# Shaping a nanobody interface against a bacterial cupin

The target was a bacterial cupin type-2 domain-containing protein, and the starting design was a nanobody of 112 residues. All structures and binding effects here are model predictions, so experiments might tell a different story.

Target sequence: MLTKFALADEAAGLTEFWSQRVLAAANGNLLKVAKGTRSTHWHSHDDQDETFVLLYGRMTIQLRDGDVPLTPGDLLVIPRGVEHCPRVDGDEAHFLLIGPDVTSTAAGGKPDWSALPADDGAAQAGA

Starting design: EVQLVESGGGLVQAGGSLRLSCVASGITVEEDVLAWYRQPPGNERDWVATIVMDNIDYADSVKGRFTVSRDNAKNTLYLQMNSLEPEDTATYYCWDVLQDIWGQGTLVTVSS

Predicted starting complex, target first:
Amino acid sequence: MLTKFALADEAAGLTEFWSQRVLAAANGNLLKVAKGTRSTHWHSHDDQDETFVLLYGRMTIQLRDGDVPLTPGDLLVIPRGVEHCPRVDGDEAHFLLIGPDVTSTAAGGKPDWSALPADDGAAQAGA
Amino acid sequence: EVQLVESGGGLVQAGGSLRLSCVASGITVEEDVLAWYRQPPGNERDWVATIVMDNIDYADSVKGRFTVSRDNAKNTLYLQMNSLEPEDTATYYCWDVLQDIWGQGTLVTVSS
């Protein structure tokens, strides 16, 4: 039996910010939902491209060479090695992520982006 | 502590079958995100299959020949490998995606 996911409901049920919940796998990718608030550290992912689809709220993907504002339904592919800093432009945002690995969890062996750091932007370049 | 232990590897003739096991502790295999990878001699690790709840994703090269399953009572993930080919020769690993923990691997050698 195939399982349908209502992405809005899945994202609304999340209890932690910046902690990816894997819904399914297809063609070597994981289909994950997360929600965010405030901003992450600047970071990059050296071992995967990351597809970002905004589902709810407003978000700006800050890049070193220009910002990309997103509204619900917008999609952006962030190639591996590209530094980015997602910023939520409201209370919270919900998004779908597609890629071969989980890049953020609050509970696992992955980085936790759930809190806005103190001003340490120079330290983010290795994340 | 999370630990994964693979077993069931060995020497098999082309066309044969093997069943690999990945016994987990510190997690519940039913609730986790688990994958099988393989590393052919002298090559990098290649993705084989991923299981998320009842959803199973297979690499094209193994689809129709390999089957992933779980035994929740034994907290074990299985990889049933049928119609084996020499190209399937590799060390097979299970990976807990959420915890980022790998097992030690089990060697499968497929002879022609």

Residues are numbered sequentially along each chain, not by an antibody numbering scheme.

The nanobody sat across a target strand and the turn that follows it. V33 in CDR1 lay against target V22, and framework W47 against target N27 and G28. In CDR2, T50 touched target A25, V52 touched target V22 and A24, and N55 rested on target A24 while hydrogen bonding to the backbone of A25. Binder D57 met the target from A25 to G28. CDR3 reached a separate loop, with W95, V97 and D100 against target D101, V102 and K110, respectively.

Each design was made from the template, meaning the best design up to that point, and was ranked against it. Substitutions always refer to the nanobody.

## CDR2 at the target's turn

D57F ranked far worse than the starting design. The aspartate had packed against target A25, A26 and N27 and hydrogen bonded to the backbone of A26, N27 and G28. With phenylalanine, the nanobody could not be placed with confidence. A carboxylate can accept hydrogen bonds from the backbone NH groups of a turn, whereas a phenyl ring offers no comparable acceptor, so the substitution probably removed an anchor.

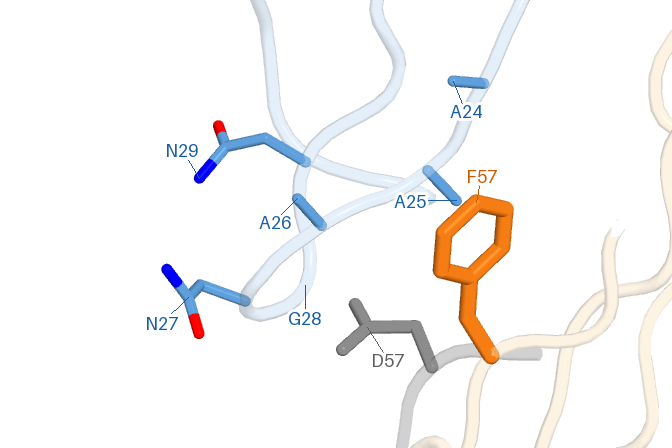
D57F beside target residues A24 to N29, with the old side chain in gray, the new one in orange and the target's residues in blue. Only one of the repeated predictions is pictured each time, with dashes for its possible hydrogen bonds; the discussion ignores those that don't recur across predictions.

## CDR3 and the neighboring CDR2 surface

V97M ranked better and became the template. Valine had touched only target V102. Methionine instead lay against target L30 and D101, its backbone hydrogen bonded to target K110, and binder L98 took up the contact with V102. The longer, flexible side chain seems to have reached a hydrophobic surface that valine could not.

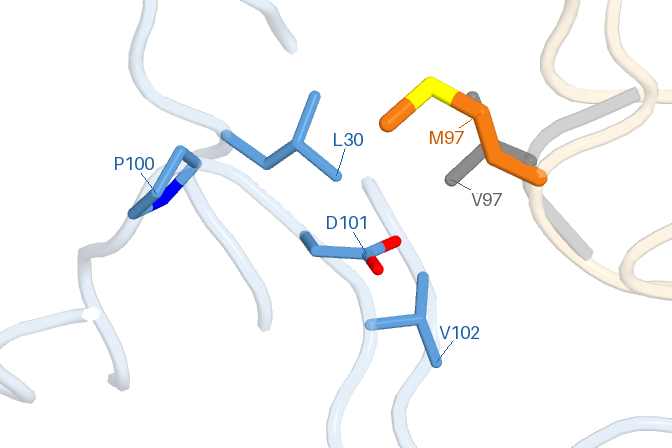
V97M with target L30, P100, D101 and V102.

The pair D57S/M97R ranked far worse, and no reliable binding mode emerged. Serine is shorter than aspartate and uncharged, so it may have been unable to hold the target's turn. Arginine put a charge where methionine had covered target L30. Either could have been responsible.

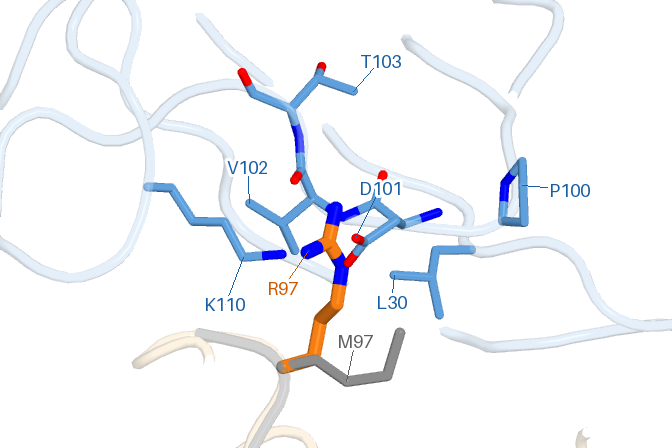
M97R overlaid on the template's pose, near target L30, D101, V102 and K110.

With T50L/W95R, the design ranked better. Threonine had touched target A25 alone, while leucine also covered G28 and L30. At position 95, packing of tryptophan against target D101 gave way to a salt bridge from arginine. Both changes made chemical sense, putting a nonpolar side chain on a nonpolar patch and a positive charge beside an acid, but their contributions could not be separated.

Binder W47 also picked up contact with target N27. The design came out ahead despite losing the hydrogen bond from D57 to target A26, the one from M97 to target K110, and the packing of L98 on target V102. The template now carried T50L, W95R and V97M.

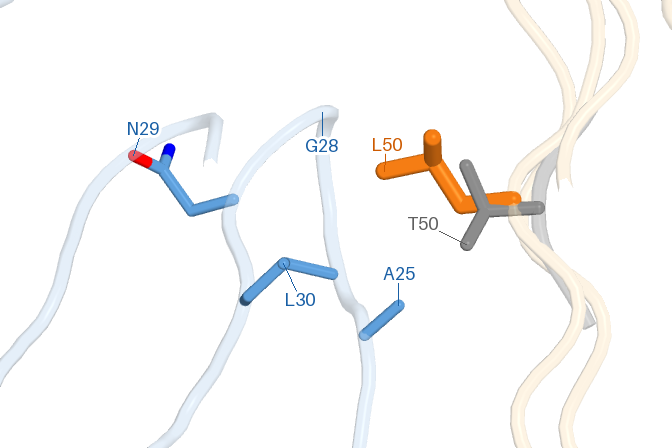
T50L with target A25, G28, N29 and L30.

## CDR1 and CDR2 around target V22

V52W/D57Y ranked far worse and left the complex without a dependable arrangement. Binder V52 had fitted against target V22 and A24, where tryptophan may have been too bulky. However, an aromatic ring at position 57 had already been enough to unsettle the complex, so this design said little about position 52 itself.

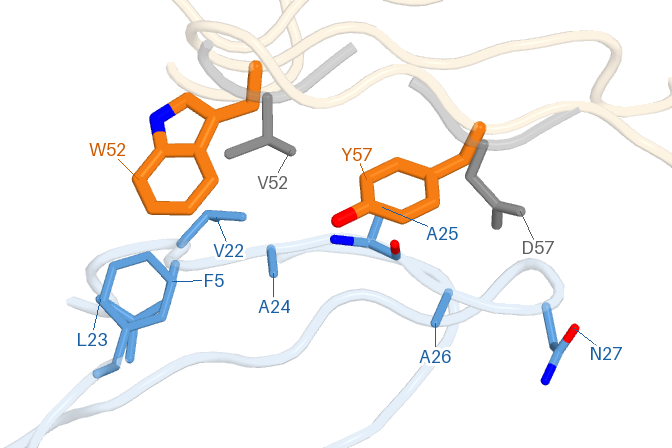
V52W/D57Y overlaid on the template's pose, with target F5 and V22 to N27.

The next design, V33F/R95W, also ranked far worse, with no convincing pose. It gave up the salt bridge to target D101 and enlarged the side chain facing target V22. Tryptophan at position 95 had been compatible with docking in the starting design, which cast more suspicion on phenylalanine crowding the strand.

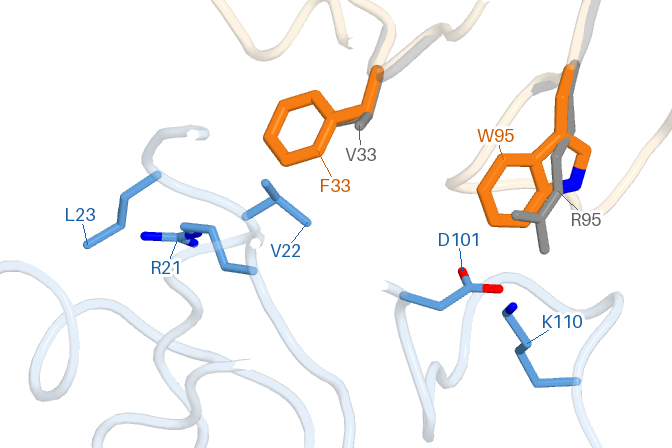
V33F/R95W overlaid on the template's pose, near target R21, V22, L23, D101 and K110.

Combining V33L/D100I gave a design that ranked far worse. Its position on the target was uncertain. Leucine may have fitted against target V22 less well than the compact valine, but the design also removed a charge from CDR3. Binder D100 had no persistent target contact in the template, so any cost of replacing it would probably have been indirect.

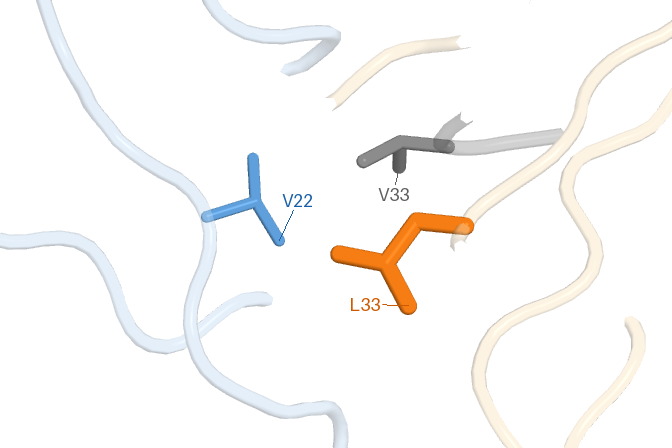
V33L beside target V22.

## The patch around target L30 and the CDR3 loop

L50I/D100Y ranked far worse, although the nanobody still docked. Isoleucine touched target A25, G28 and L30, just as leucine had. Tyrosine added packing and a backbone hydrogen bond to target V102, while binder M97 lost touch with target D101. These contacts did not explain so large a drop, and they showed that new interactions need not improve a design.

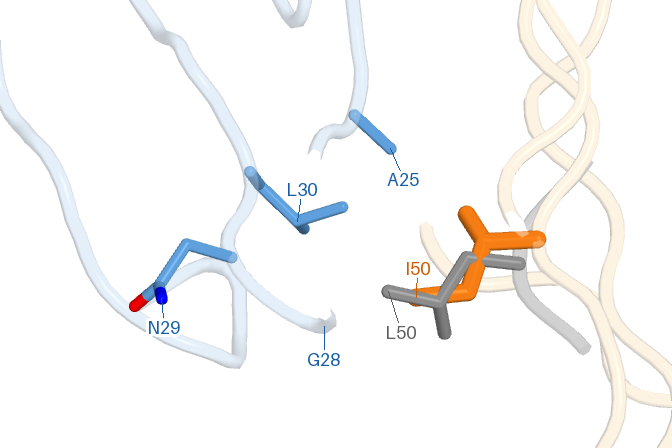
L50I with target A25, G28, N29 and L30.

For R95W/M97I, the result was a worse rank. Tryptophan packed on target D101 in place of the salt bridge. Isoleucine kept the contact with target L30, exchanged D101 for V102 and made a backbone hydrogen bond to target K110, while binder L98 regained target V102. Since L50 remained, the result suggested that R95, M97 or both offered something these extra contacts could not replace.

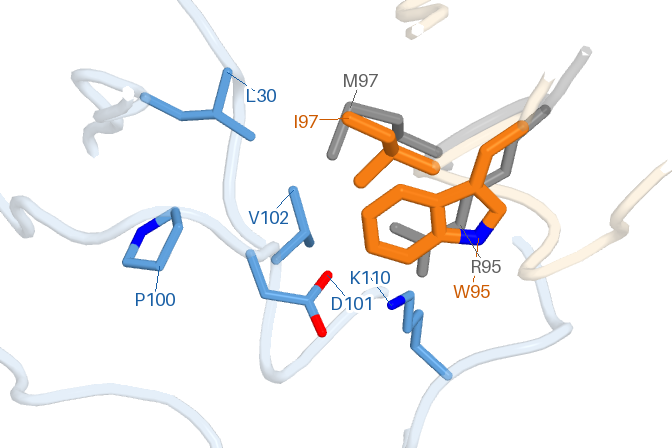
R95W/M97I with target L30, P100, D101, V102 and K110.

L98I left the ranking essentially unchanged, and the template kept its leucine. That residue only grazed target V22, V102, T105 and G108. Isoleucine brushed the same residues and A107 as well. At such a loose contact, exchanging similar aliphatic side chains apparently mattered little.

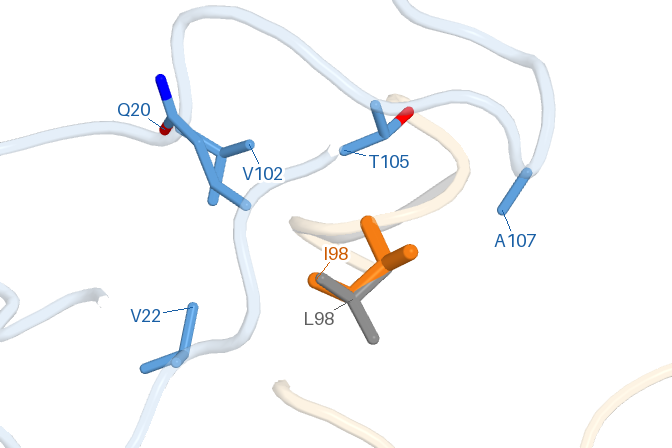
L98I among target Q20, V22, V102, T105 and A107.

L98F ranked worse. Phenylalanine turned leucine's glancing contacts with target V22 and V102 into real packing, so the contacts alone did not account for the result. One possibility is that the rigid ring was accommodated at some cost to the fit elsewhere.

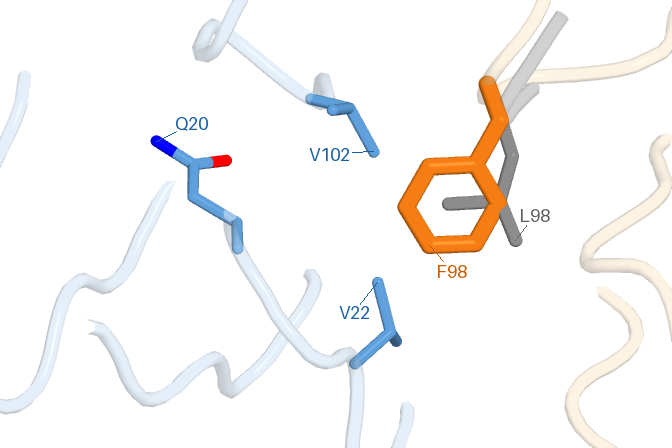
L98F with target Q20, V22 and V102.

When paired as L98F/D100V, the substitutions ranked far worse. Phenylalanine now packed only on target V22, and binder M97 came away from target L30. Valine at position 100, like the aspartate before it, made no lasting contact. Because the drop exceeded that of L98F alone, D100V appeared to add a cost, perhaps by changing how CDR3 sat.

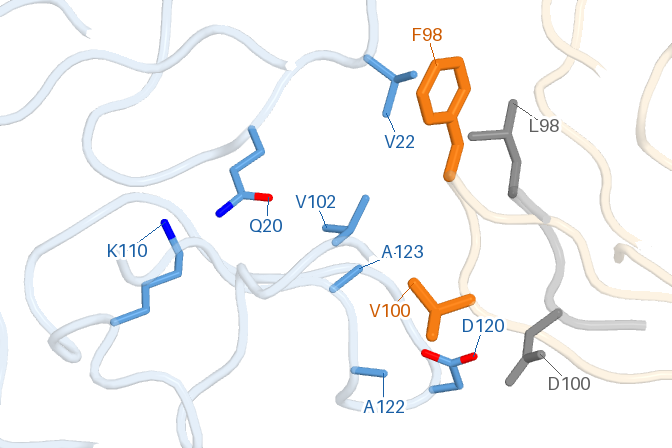
L98F/D100V with target residues including Q20, V22, V102 and K110.

M97Y ranked worse than the template. Tyrosine retained methionine's contacts with target L30 and D101 and added V102. Elsewhere, though, binder L50 lost target A25 and G28, and binder W47 lost target N27. The ring probably wedged this side of the nanobody away from the turn, trading a local gain for a wider loss.

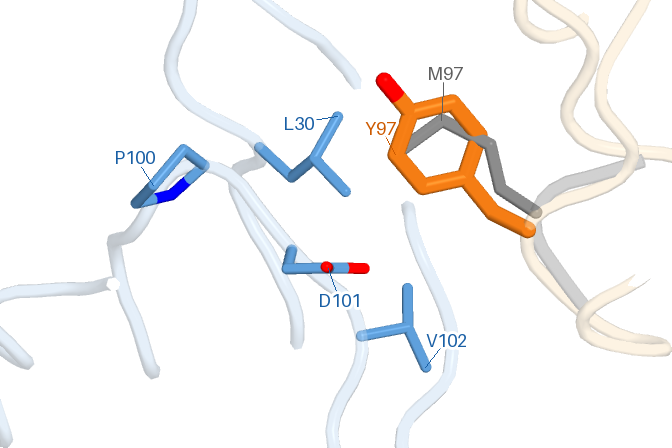
M97Y with target L30, P100, D101 and V102.

The acidic pair L50E/L98D ranked far worse and yielded no trustworthy pose. Glutamate replaced a leucine that had covered target A25, G28 and L30, and aspartate replaced one lying loosely near target V22 and V102. Burying a charge against nonpolar groups costs hydration with little in return, which may have applied at either position.

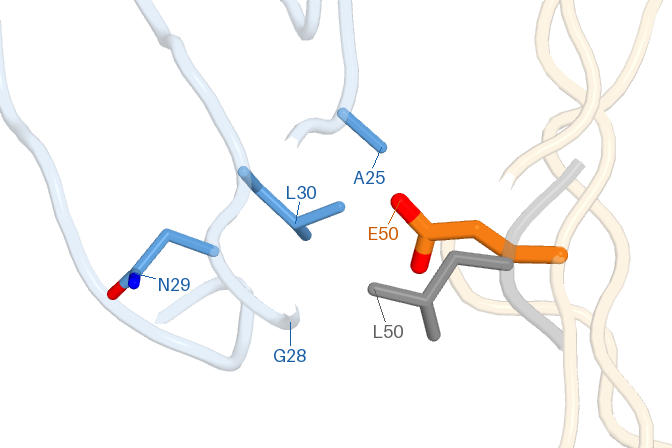
L50E overlaid on the template's pose, beside target A25, G28, N29 and L30.

## The target strand and the edge of CDR3

V52I/D100T ranked far worse, with the nanobody's placement unresolved. Isoleucine added just one carbon to the side chain facing target V22 and A24, which could matter in a snug site. Yet threonine also removed the acid at binder position 100, as in other poorly ranked pairs, so the loss could not be assigned to V52I.

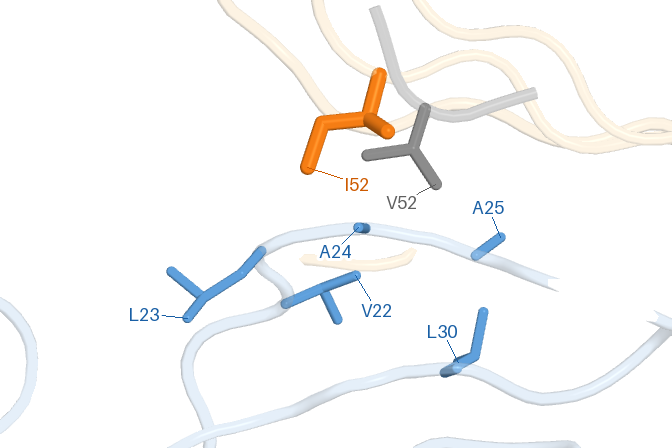
V52I with target V22 to A25 and L30.

L98K/D100E ranked worse. Lysine lost even leucine's light contacts, glutamate merely skimmed target V102 and T105, and binder M97 no longer packed on target L30. This was a milder drop than in the other designs that changed position 100. Keeping the negative charge may have helped, although the accompanying substitutions differed too.

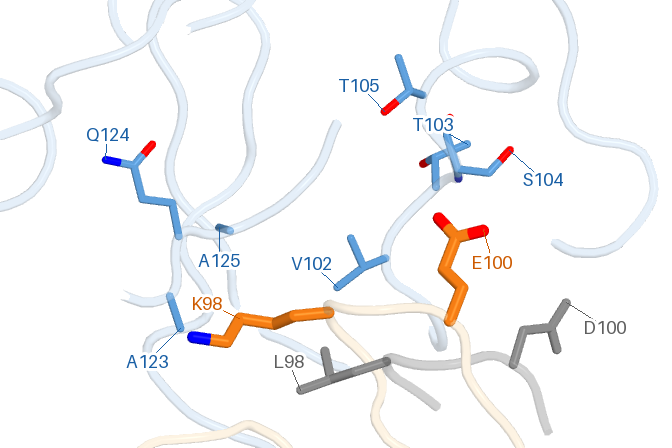
L98K/D100E with target V102 to T105 and A123 to A125.

## CDR2 along the target backbone

D57N ranked far worse. In the template, aspartate packed on target A25 to N27 and hydrogen bonded to the backbone of N27 and G28. Asparagine is almost the same size, yet it gave no well-defined complex. It replaces one accepting oxygen with a donor and removes the charge, suggesting that the turn needed the carboxylate itself. That reading also fitted the designs with phenylalanine, serine and tyrosine here.

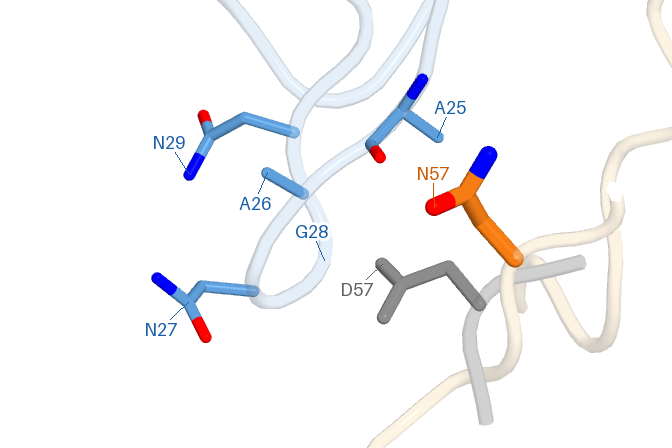
D57N beside target A25 to N29.

V52Y/N55I likewise ranked far worse, and the prediction did not settle on a credible pose. Tyrosine brought a large ring to the site where valine had met target V22 and A24. Isoleucine replaced an asparagine that had rested on target A24 and hydrogen bonded to the backbone of A25. Crowding, loss of that polar contact, or both could have been the cause.

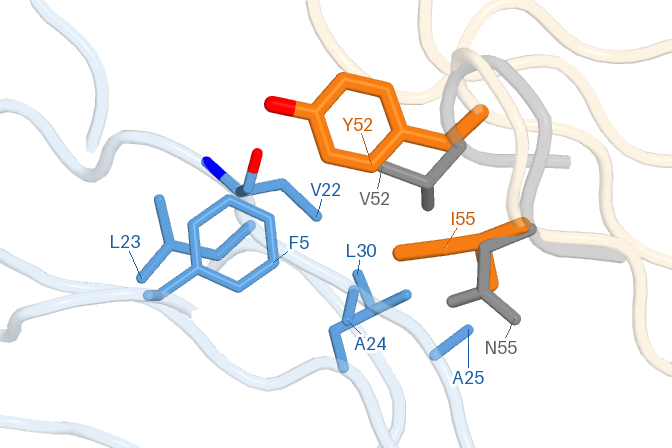
V52Y/N55I overlaid on the template's pose, with target F5, V22 to A25 and L30.

## What this target wants from a binder

The best design overall carried T50L/W95R/V97M. It ranked better than the starting design and had a confidently predicted interface.

Best design: EVQLVESGGGLVQAGGSLRLSCVASGITVEEDVLAWYRQPPGNERDWVALIVMDNIDYADSVKGRFTVSRDNAKNTLYLQMNSLEPEDTATYYCRDMLQDIWGQGTLVTVSS

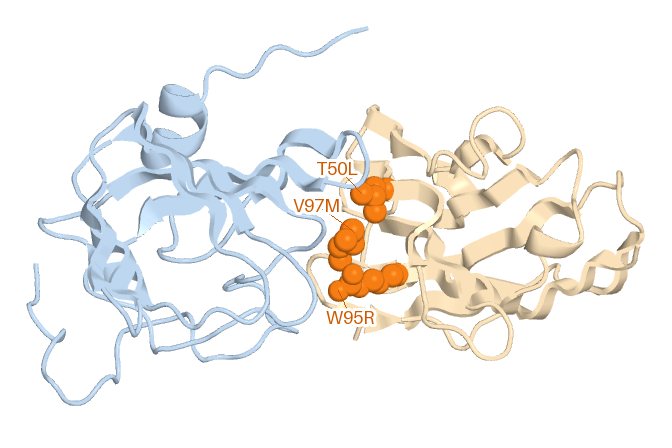
The whole complex, with the target in pale blue, the nanobody in pale orange and the side chains that differ from the start as orange spheres.

The predictions most clearly favored aspartate at binder position 57, facing the backbone of target N27 and G28, where even asparagine was no substitute. Around it, they supported keeping W47 against the turn, N55 beside target A24 and A25, and compact valines at positions 33 and 52 against the strand. That support was weaker, because W47 was never varied and the others changed only in pairs.

They also favored leucine at binder position 50 and flexible methionine at 97, both covering target L30, together with arginine at 95 paired with target D101. Binder position 98 accepted leucine or isoleucine. Aspartate at 100 appeared worth keeping despite its lack of steady contact, though it was never changed alone.

The changes to avoid, on these predictions, were removing the carboxylate at position 57, placing aromatic rings at 97 or 98, and probably enlarging the valines or putting charges on the nonpolar contacts. Added contacts were a poor guide by themselves, since several designs that gained them ranked worse.